The target is a thioesterase domain-containing protein from Micrococcales.

Target sequence: MTDKSSKPETGGTNKTTQATHENHPFATELTEANIPHVAWEYLRHHGPGELVTKLGIVFDTFTVEELTATMPVETNTQVAGILHGGASAALAETLGSFAAALHIVDSGLQGKSPVGVDLNITHHRGGVSGRVRGVCTPAHLGRTTTSHDIKIYDENNKLVATARITNQLIDLR

Starting minibinder sequence: MLTVAMKRVAENEYVYLYDDGSVATTRNGEIIAFEPLALTPEDVRRARRSRSMAAYVAEVLRRKRQ

In silico complex, binder last:
Amino acid sequence: MTDKSSKPETGGTNKTTQATHENHPFATELTEANIPHVAWEYLRHHGPGELVTKLGIVFDTFTVEELTATMPVETNTQVAGILHGGASAALAETLGSFAAALHIVDSGLQGKSPVGVDLNITHHRGGVSGRVRGVCTPAHLGRTTTSHDIKIYDENNKLVATARITNQLIDLR
Amino acid sequence: MLTVAMKRVAENEYVYLYDDGSVATTRNGEIIAFEPLALTPEDVRRARRSRSMAAYVAEVLRRKRQ
Repeated sequence: MTDKSSKPETGGTNKTTQATHENHPFATELTEANIPHVAWEYLRHHGPGELVTKLGIVFDTFTVEELTATMPVETNTQVAGILHGGASAALAETLGSFAAALHIVDSGLQGKSPVGVDLNITHHRGGVSGRVRGVCTPAHLGRTTTSHDIKIYDENNKLVATARITNQLIDLR
Repeated sequence: MLTVAMKRVAENEYVYLYDDGSVATTRNGEIIAFEPLALTPEDVRRARRSRSMAAYVAEVLRRKRQ
């Protein structure tokens, strides 16, 4: 058996059977999206979700009080050649759902799963090129419900969209 | 050791917090700094809930060097 690497991995080494990252069926997709190991157990059966992968969503900040991710415009355009509003909505949904999942892990609410039950989004500006950046912060972190605010910016820090998402935290069966 | 939080602190630079309190800084996907076992379990818990995780970690590291 070869010796372990002397350098730590940003993905780390799983110390529990439920969070083994080396045997995770979606390790490649989760690593490409830059999702920390703390969320990998919640993502065992479907990874980051095929839509997250298709949209090219990559996380840049991953804490309970702030999640951020970026998404390219180029592969996510609508008929006028600018960012599709539905892609912005998917980014907001993703950020809110992952933020709720992180709240579950951090708060010891084992056995709960977040389910998006409401999303409101307002589009203020077209995304023209590069990547848009979504910033998700909590409005309410409860035992049964979370609410998050999402603001989406272009590369010039101009506001593209604002959203509010509500997740219900339900028991896993 | 597992990553439990992260924050982008510059264009291609990230700070990662591990469950054992270790901290890594990466640039362009490479680790450029690593502080093993730098944070206590309490510091890890507080950092994970901080809006400015990188600033909190930096403050804890500064106090540790004193």

Binding has not been measured; all structures and outcomes here are computed predictions.

## Trial 1: I31E

In the starting design, the first baseline, binder Ile31 rests against target Pro8. Does I31E help or hurt?

It is predicted to hurt, and the variant has no reliable placement on the target. A charged carboxylate is probably a poor partner for proline's nonpolar ring. Ile31 stays.

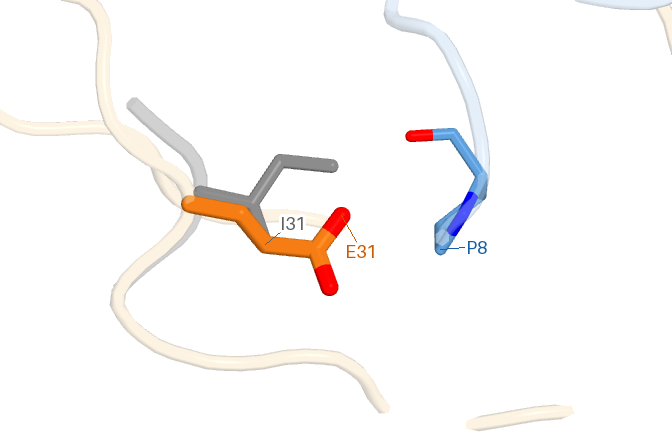
I31E overlaid on the baseline pose near target Pro8, with the old side chain gray, the new one orange and the target blue. Each close-up shows one of several predicted models, with close polar atoms joined by dashes; the text goes by what most predictions agree on, which may be fewer bonds.

## Trial 2: T3I

Binder Thr3 touches target Thr10 and Pro36 and hydrogen-bonds with His37 and Val38. What happens to binding with T3I?

Predicted binding is roughly unchanged, so Thr3 stays. Isoleucine keeps the packing and the backbone bond to Val38, while the bonds to His37 and a few contacts elsewhere disappear. Threonine's hydroxyl therefore seems dispensable.

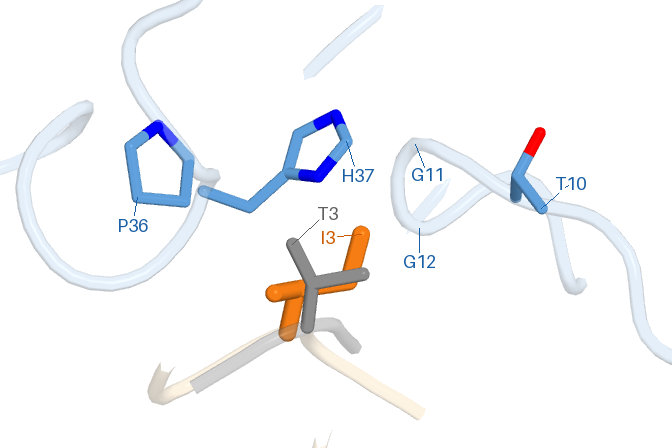
T3I with target Thr10, Pro36 and His37.

## Trial 3: L2F, F34G and R49M

Binder Leu2 touches target His37, binder Phe34 touches target Pro8, and binder Arg49 meets target Val64 and forms a salt bridge with Asp106. Should L2F, F34G and R49M go forward together?

No; they are predicted to undermine binding, and the pose becomes uncertain. Glycine removes a packing surface and methionine a charge, but no single replacement can be blamed.

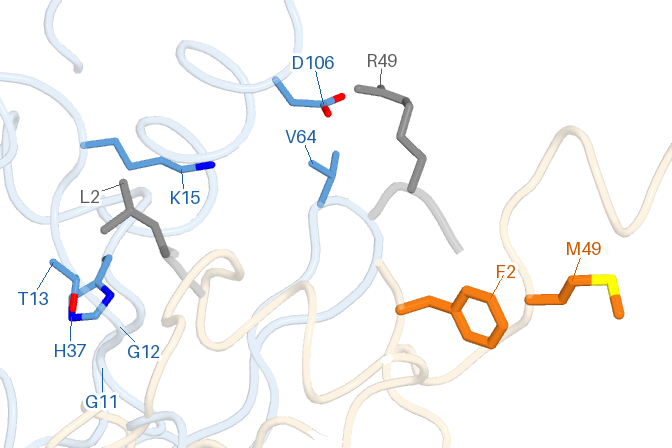
L2F and R49M overlaid on the baseline pose, with target His37, Val64 and Asp106.

## Trial 4: R48Q

Arg48, in the binder's first helix, makes a salt bridge with target Asp106 and a backbone hydrogen bond with Val64. Is R48Q predicted to strengthen or weaken binding?

Neither, and the baseline stands. Glutamine keeps only the backbone bond, and the pose shifts, separating binder Met1 and Tyr18 from target Pro8 and Glu9. This salt bridge appears not to be essential.

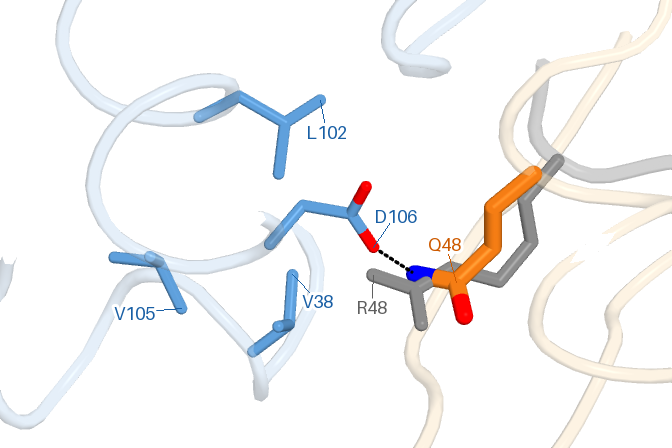
R48Q with target Val38, Leu102, Val105 and Asp106.

## Trial 5: D20Q

Asp20 lies in a binder loop and has no consistent target contact. Is there any binding benefit from D20Q?

None; it is a predicted liability and is dropped. No dependable pose emerges, and the baseline's contacts do not explain why.

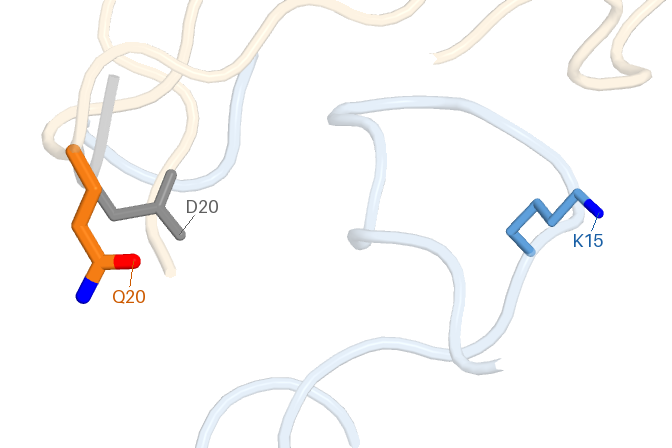
D20Q with target Lys15.

## Trial 6: G29K

Gly29, another binder loop residue, also lacks a regular partner on the target. How does G29K affect the thermodynamic favourability of binding?

It goes down in the prediction, leaving the docking unresolved. The loop may need backbone angles that glycine adopts more easily than lysine. Gly29 stays.

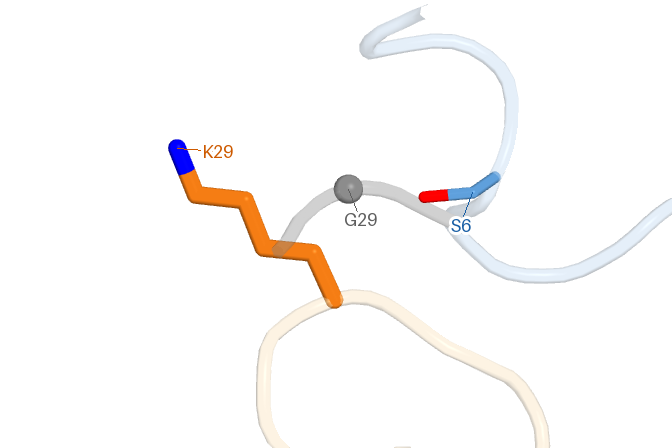
G29K with target Ser6.

## Trial 7: T3Y, M6Y and Y14R

Binder Thr3 bonds with target His37 and Val38, and binder Tyr14 with target Asp60. Binder Met6 nestles among target Asn34, Pro36 and Phe59 through Phe62. Do T3Y, M6Y and Y14R together help or hurt?

They hurt predicted binding and are discarded. The complex is too uncertain to assign contacts. A rigid ring may fit poorly where methionine sat, though that replacement is not isolated.

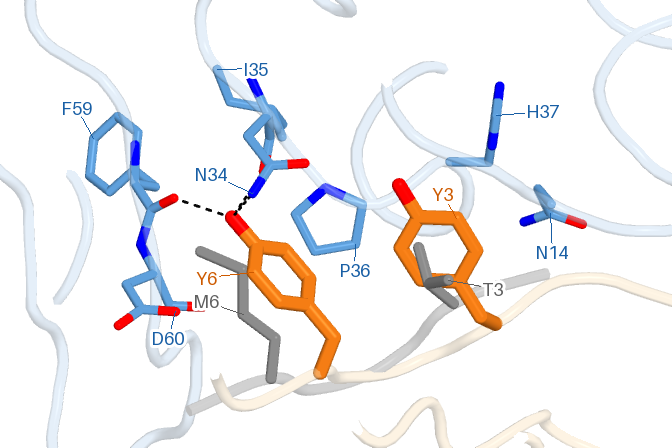
M6Y and T3Y with target Asn34, Pro36, His37, Phe59 and Asp60.

## Trial 8: D20Y

Binder Asp20 has no lasting hold on the target. What happens to binding with the aromatic replacement D20Y?

Predicted binding gets weaker, with no trustworthy pose, so Asp20 stays. Since glutamine also fares worse, aspartate's charge or small size may matter to this loop.

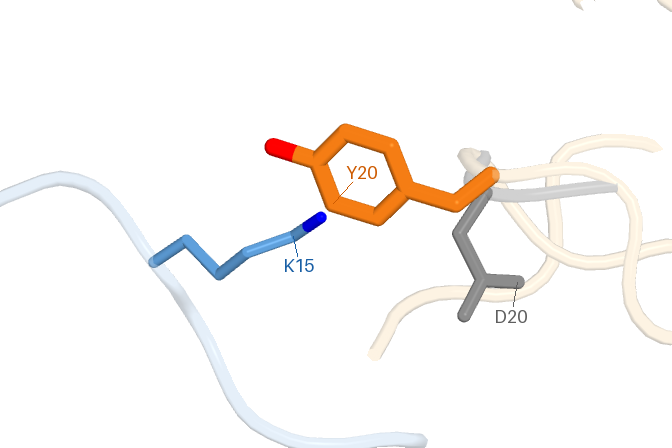
D20Y overlaid on the baseline pose, with target Lys15.

## Trial 9: M6L

Met6, on the binder's first strand, fits against target Asn34, Pro36 and Phe59 through Phe62, pairing its backbone with Phe62. Should M6L go into affinity maturation?

No; it is expected to undermine binding, and the binder's position becomes unclear. Leucine is also hydrophobic, so the site probably needs methionine's flexible, unbranched shape.

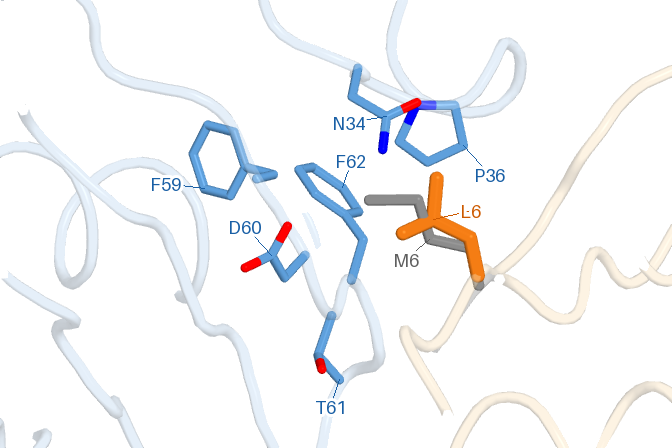
M6L with target Asn34, Pro36 and Phe59 through Phe62.

## Trial 10: L2E

Leu2, near the binder's N-terminus, leans on target His37. Is L2E predicted to strengthen or weaken binding?

It is predicted to weaken it, and no convincing arrangement is found. Nonpolar packing against the histidine ring may serve better than a carboxylate, which is costly to remove from water. Leu2 stays.

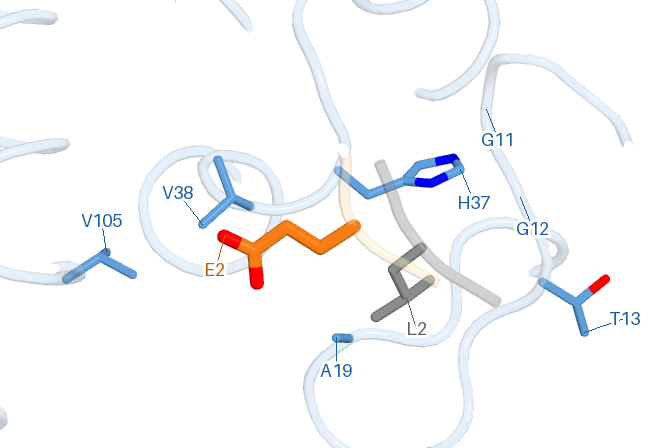
L2E overlaid on the baseline pose, with target Ala19, His37 and Val38.

## Trial 11: Y14I

Tyr14, on the binder's second strand, touches and hydrogen-bonds to target Asp60. Is there any binding benefit from Y14I?

Yes, a predicted benefit, and this variant becomes the baseline. Ile14 still touches Asp60, without the hydrogen bond. Binder Arg8 gains a backbone hydrogen bond to target Thr61, while binder Arg48 loses its packing against target Asp106. The smaller, strand-favouring isoleucine may let the binder settle better against the target's strand.

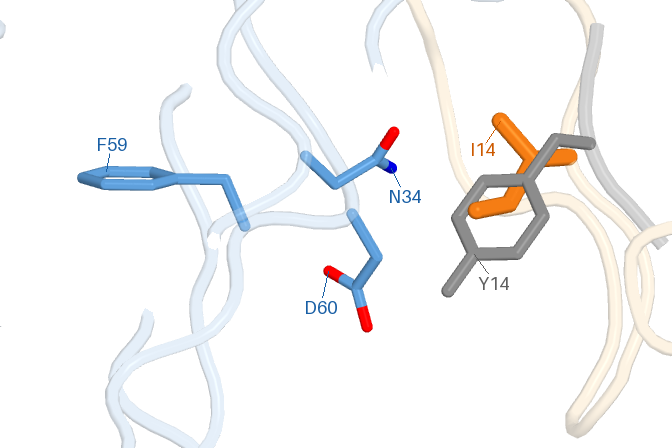
Y14I with target Asn34, Phe59 and Asp60.

## Trial 12: R48A

Binder Arg48 retains its salt bridge with target Asp106 and its backbone bond with Val64. How does R48A affect the favourability of binding?

Computed favourability falls sharply, no clear pose remains, and the baseline stands. Glutamine gave up the same salt bridge harmlessly, so losing that contact does not by itself explain the drop.

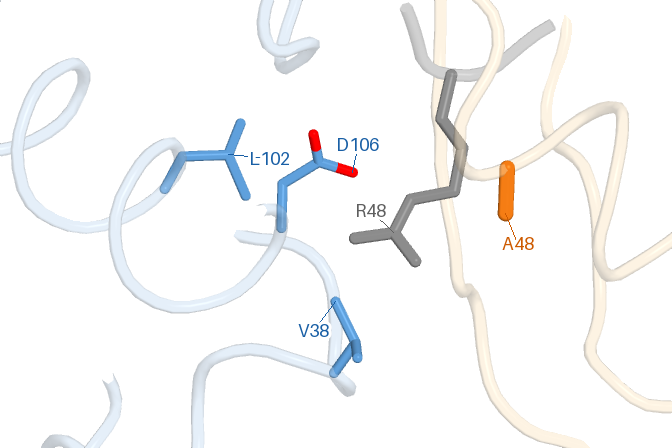
R48A with target Val38, Leu102 and Asp106.

## Trial 13: S52D

Ser52 sits just before the binder's second helix, without a persistent target contact. Does S52D help or hurt?

It helps predicted binding and joins the baseline. Asp52 has no regular partner either, and binder Arg51 stops touching target Glu65, so contacts do not account for the gain. A negative charge may stabilize the start of the helix.

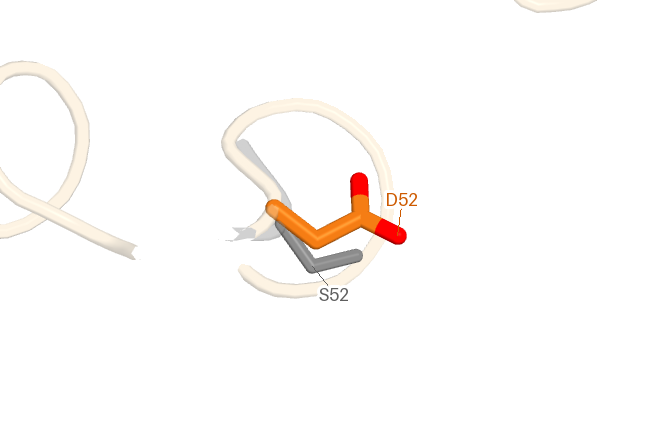
S52D, with no target residue near enough to draw.

## Trial 14: M1F, T3W and Y18N

Binder Met1 touches target Pro8, binder Thr3 bonds with target His37 and Val38, and binder Tyr18 bonds to the backbone of target Glu9 and Thr10. What happens with M1F, T3W and Y18N?

Predicted binding gets much weaker, with no credible placement, and the set is dropped. Two large rings may crowd the binder's N-terminus, but their effects cannot be separated from that of Y18N.

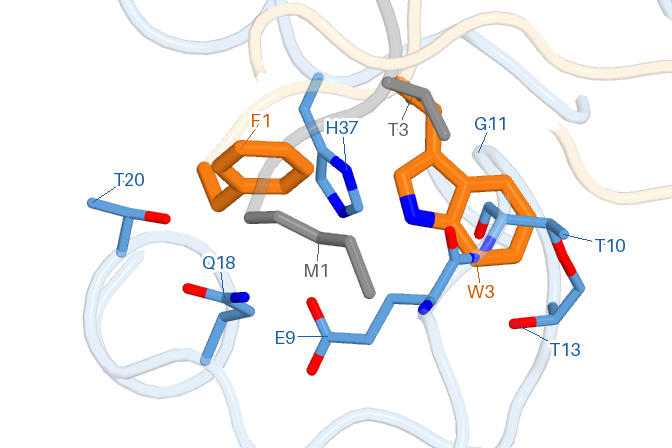
T3W and M1F overlaid on the baseline pose, with target Glu9, Thr10 and His37.

## Trial 15: Y18F

Binder Tyr18 lies against target Thr10 and hydrogen-bonds to the backbone there and at Glu9. Should Y18F go into affinity maturation?

It is optional, since predicted binding is about the same; the baseline keeps tyrosine. Without the hydroxyl, Phe18 loses steady contact and the pose shifts, suggesting that these bonds position the binder more than they stabilize the complex.

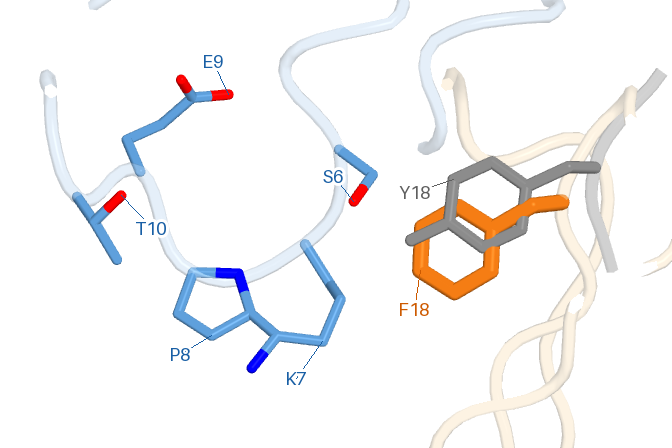
Y18F with target Ser6 through Thr10.

## Trial 16: V4W

Val4, on the binder's first strand, touches target Val38. Is V4W predicted to strengthen or weaken binding?

It is predicted to weaken it greatly and is not kept. The binder can no longer be placed reliably, probably because the rigid indole is too bulky here.

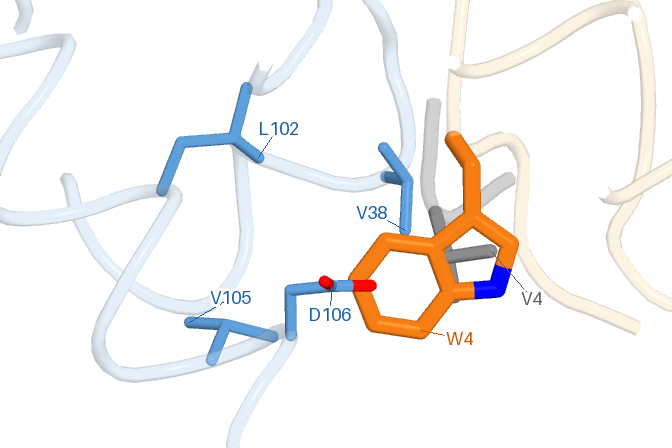
V4W with target Val38, Leu102, Val105 and Asp106.

## Trial 17: V4M, A33R and R48A

Binder Val4 touches target Val38, binder Ala33 has no stable target contact, and binder Arg48 engages target Val64 and Asp106. Is there any benefit from combining V4M, A33R and R48A?

Yes, a predicted benefit, and all three enter the baseline. Met4 touches Val38, Arg33 finds no regular partner, and Ala48 keeps the backbone bond with Val64. Binder Arg49 gains packing with target Val64 and a backbone bond with Glu65, while binder Ser50 gains a backbone bond to target Thr63.

R48A alone was strongly unfavourable, so context matters. Methionine might fill space that arginine vacates, but neither V4M nor A33R is tested separately.

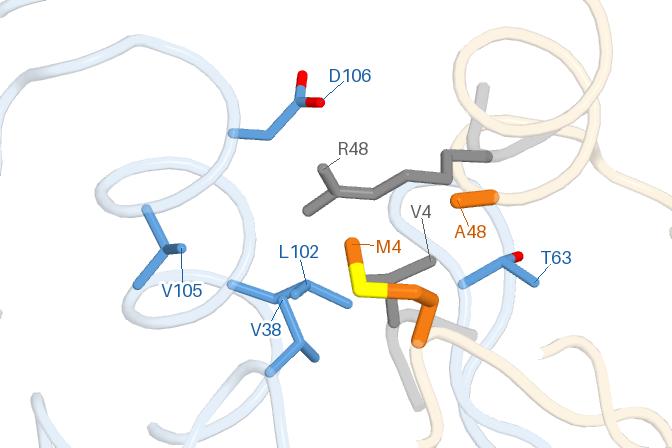
R48A and V4M with target Val38, Thr63, Leu102 and Asp106.

## Trial 18: T3V, M6I and I31L

Binder Thr3 contacts target Pro36 through Val38, binder Met6 sits between target Pro36 and the Phe62 strand, and binder Ile31 touches target Pro8. How do T3V, M6I and I31L affect the favourability of binding?

It drops steeply in the prediction, leaving the pose in doubt, and the baseline stands. Branching at position 6 is a plausible cause, given M6L, though this trial does not isolate it.

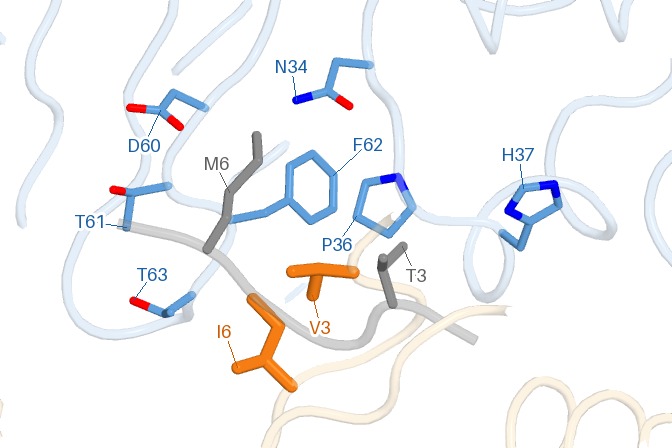
T3V and M6I with target Pro36, His37, Asp60 and Phe62.

## What the target wants

The best design comes from trial 17, carries V4M, Y14I, A33R, R48A and S52D, and is predicted to bind far better than the start.

Final sequence: MLTMAMKRVAENEIVYLYDDGSVATTRNGEIIRFEPLALTPEDVRRAARSRDMAAYVAEVLRRKRQ

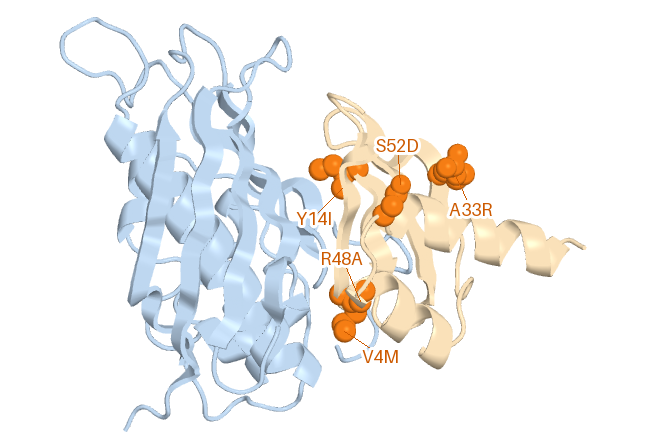
The final complex, with the target pale blue, the binder pale orange and the changed side chains as orange spheres.

The predictions favour backbone hydrogen bonds from binder position 3 to target His37 and Val38, from positions 6 and 8 to the target's Asp60–Phe62 strand, and from positions 48–50 to target Thr63–Glu65. Binder Lys7, Arg8, Arg49 and Arg51 add salt bridges to acidic target residues, though none is tested alone.

Among binder side chains, the predictions favour unbranched methionine at 6, nonpolar residues at 2 and 31, isoleucine at 14, and threonine or isoleucine at 3. They also favour Asp20, Gly29 and Asp52 in the binder's loops, and Met4, Arg33 and Ala48 as a set. They argue against glutamate at 2 or 31, branching at 6, tryptophan at 4, and alanine at 48 on its own.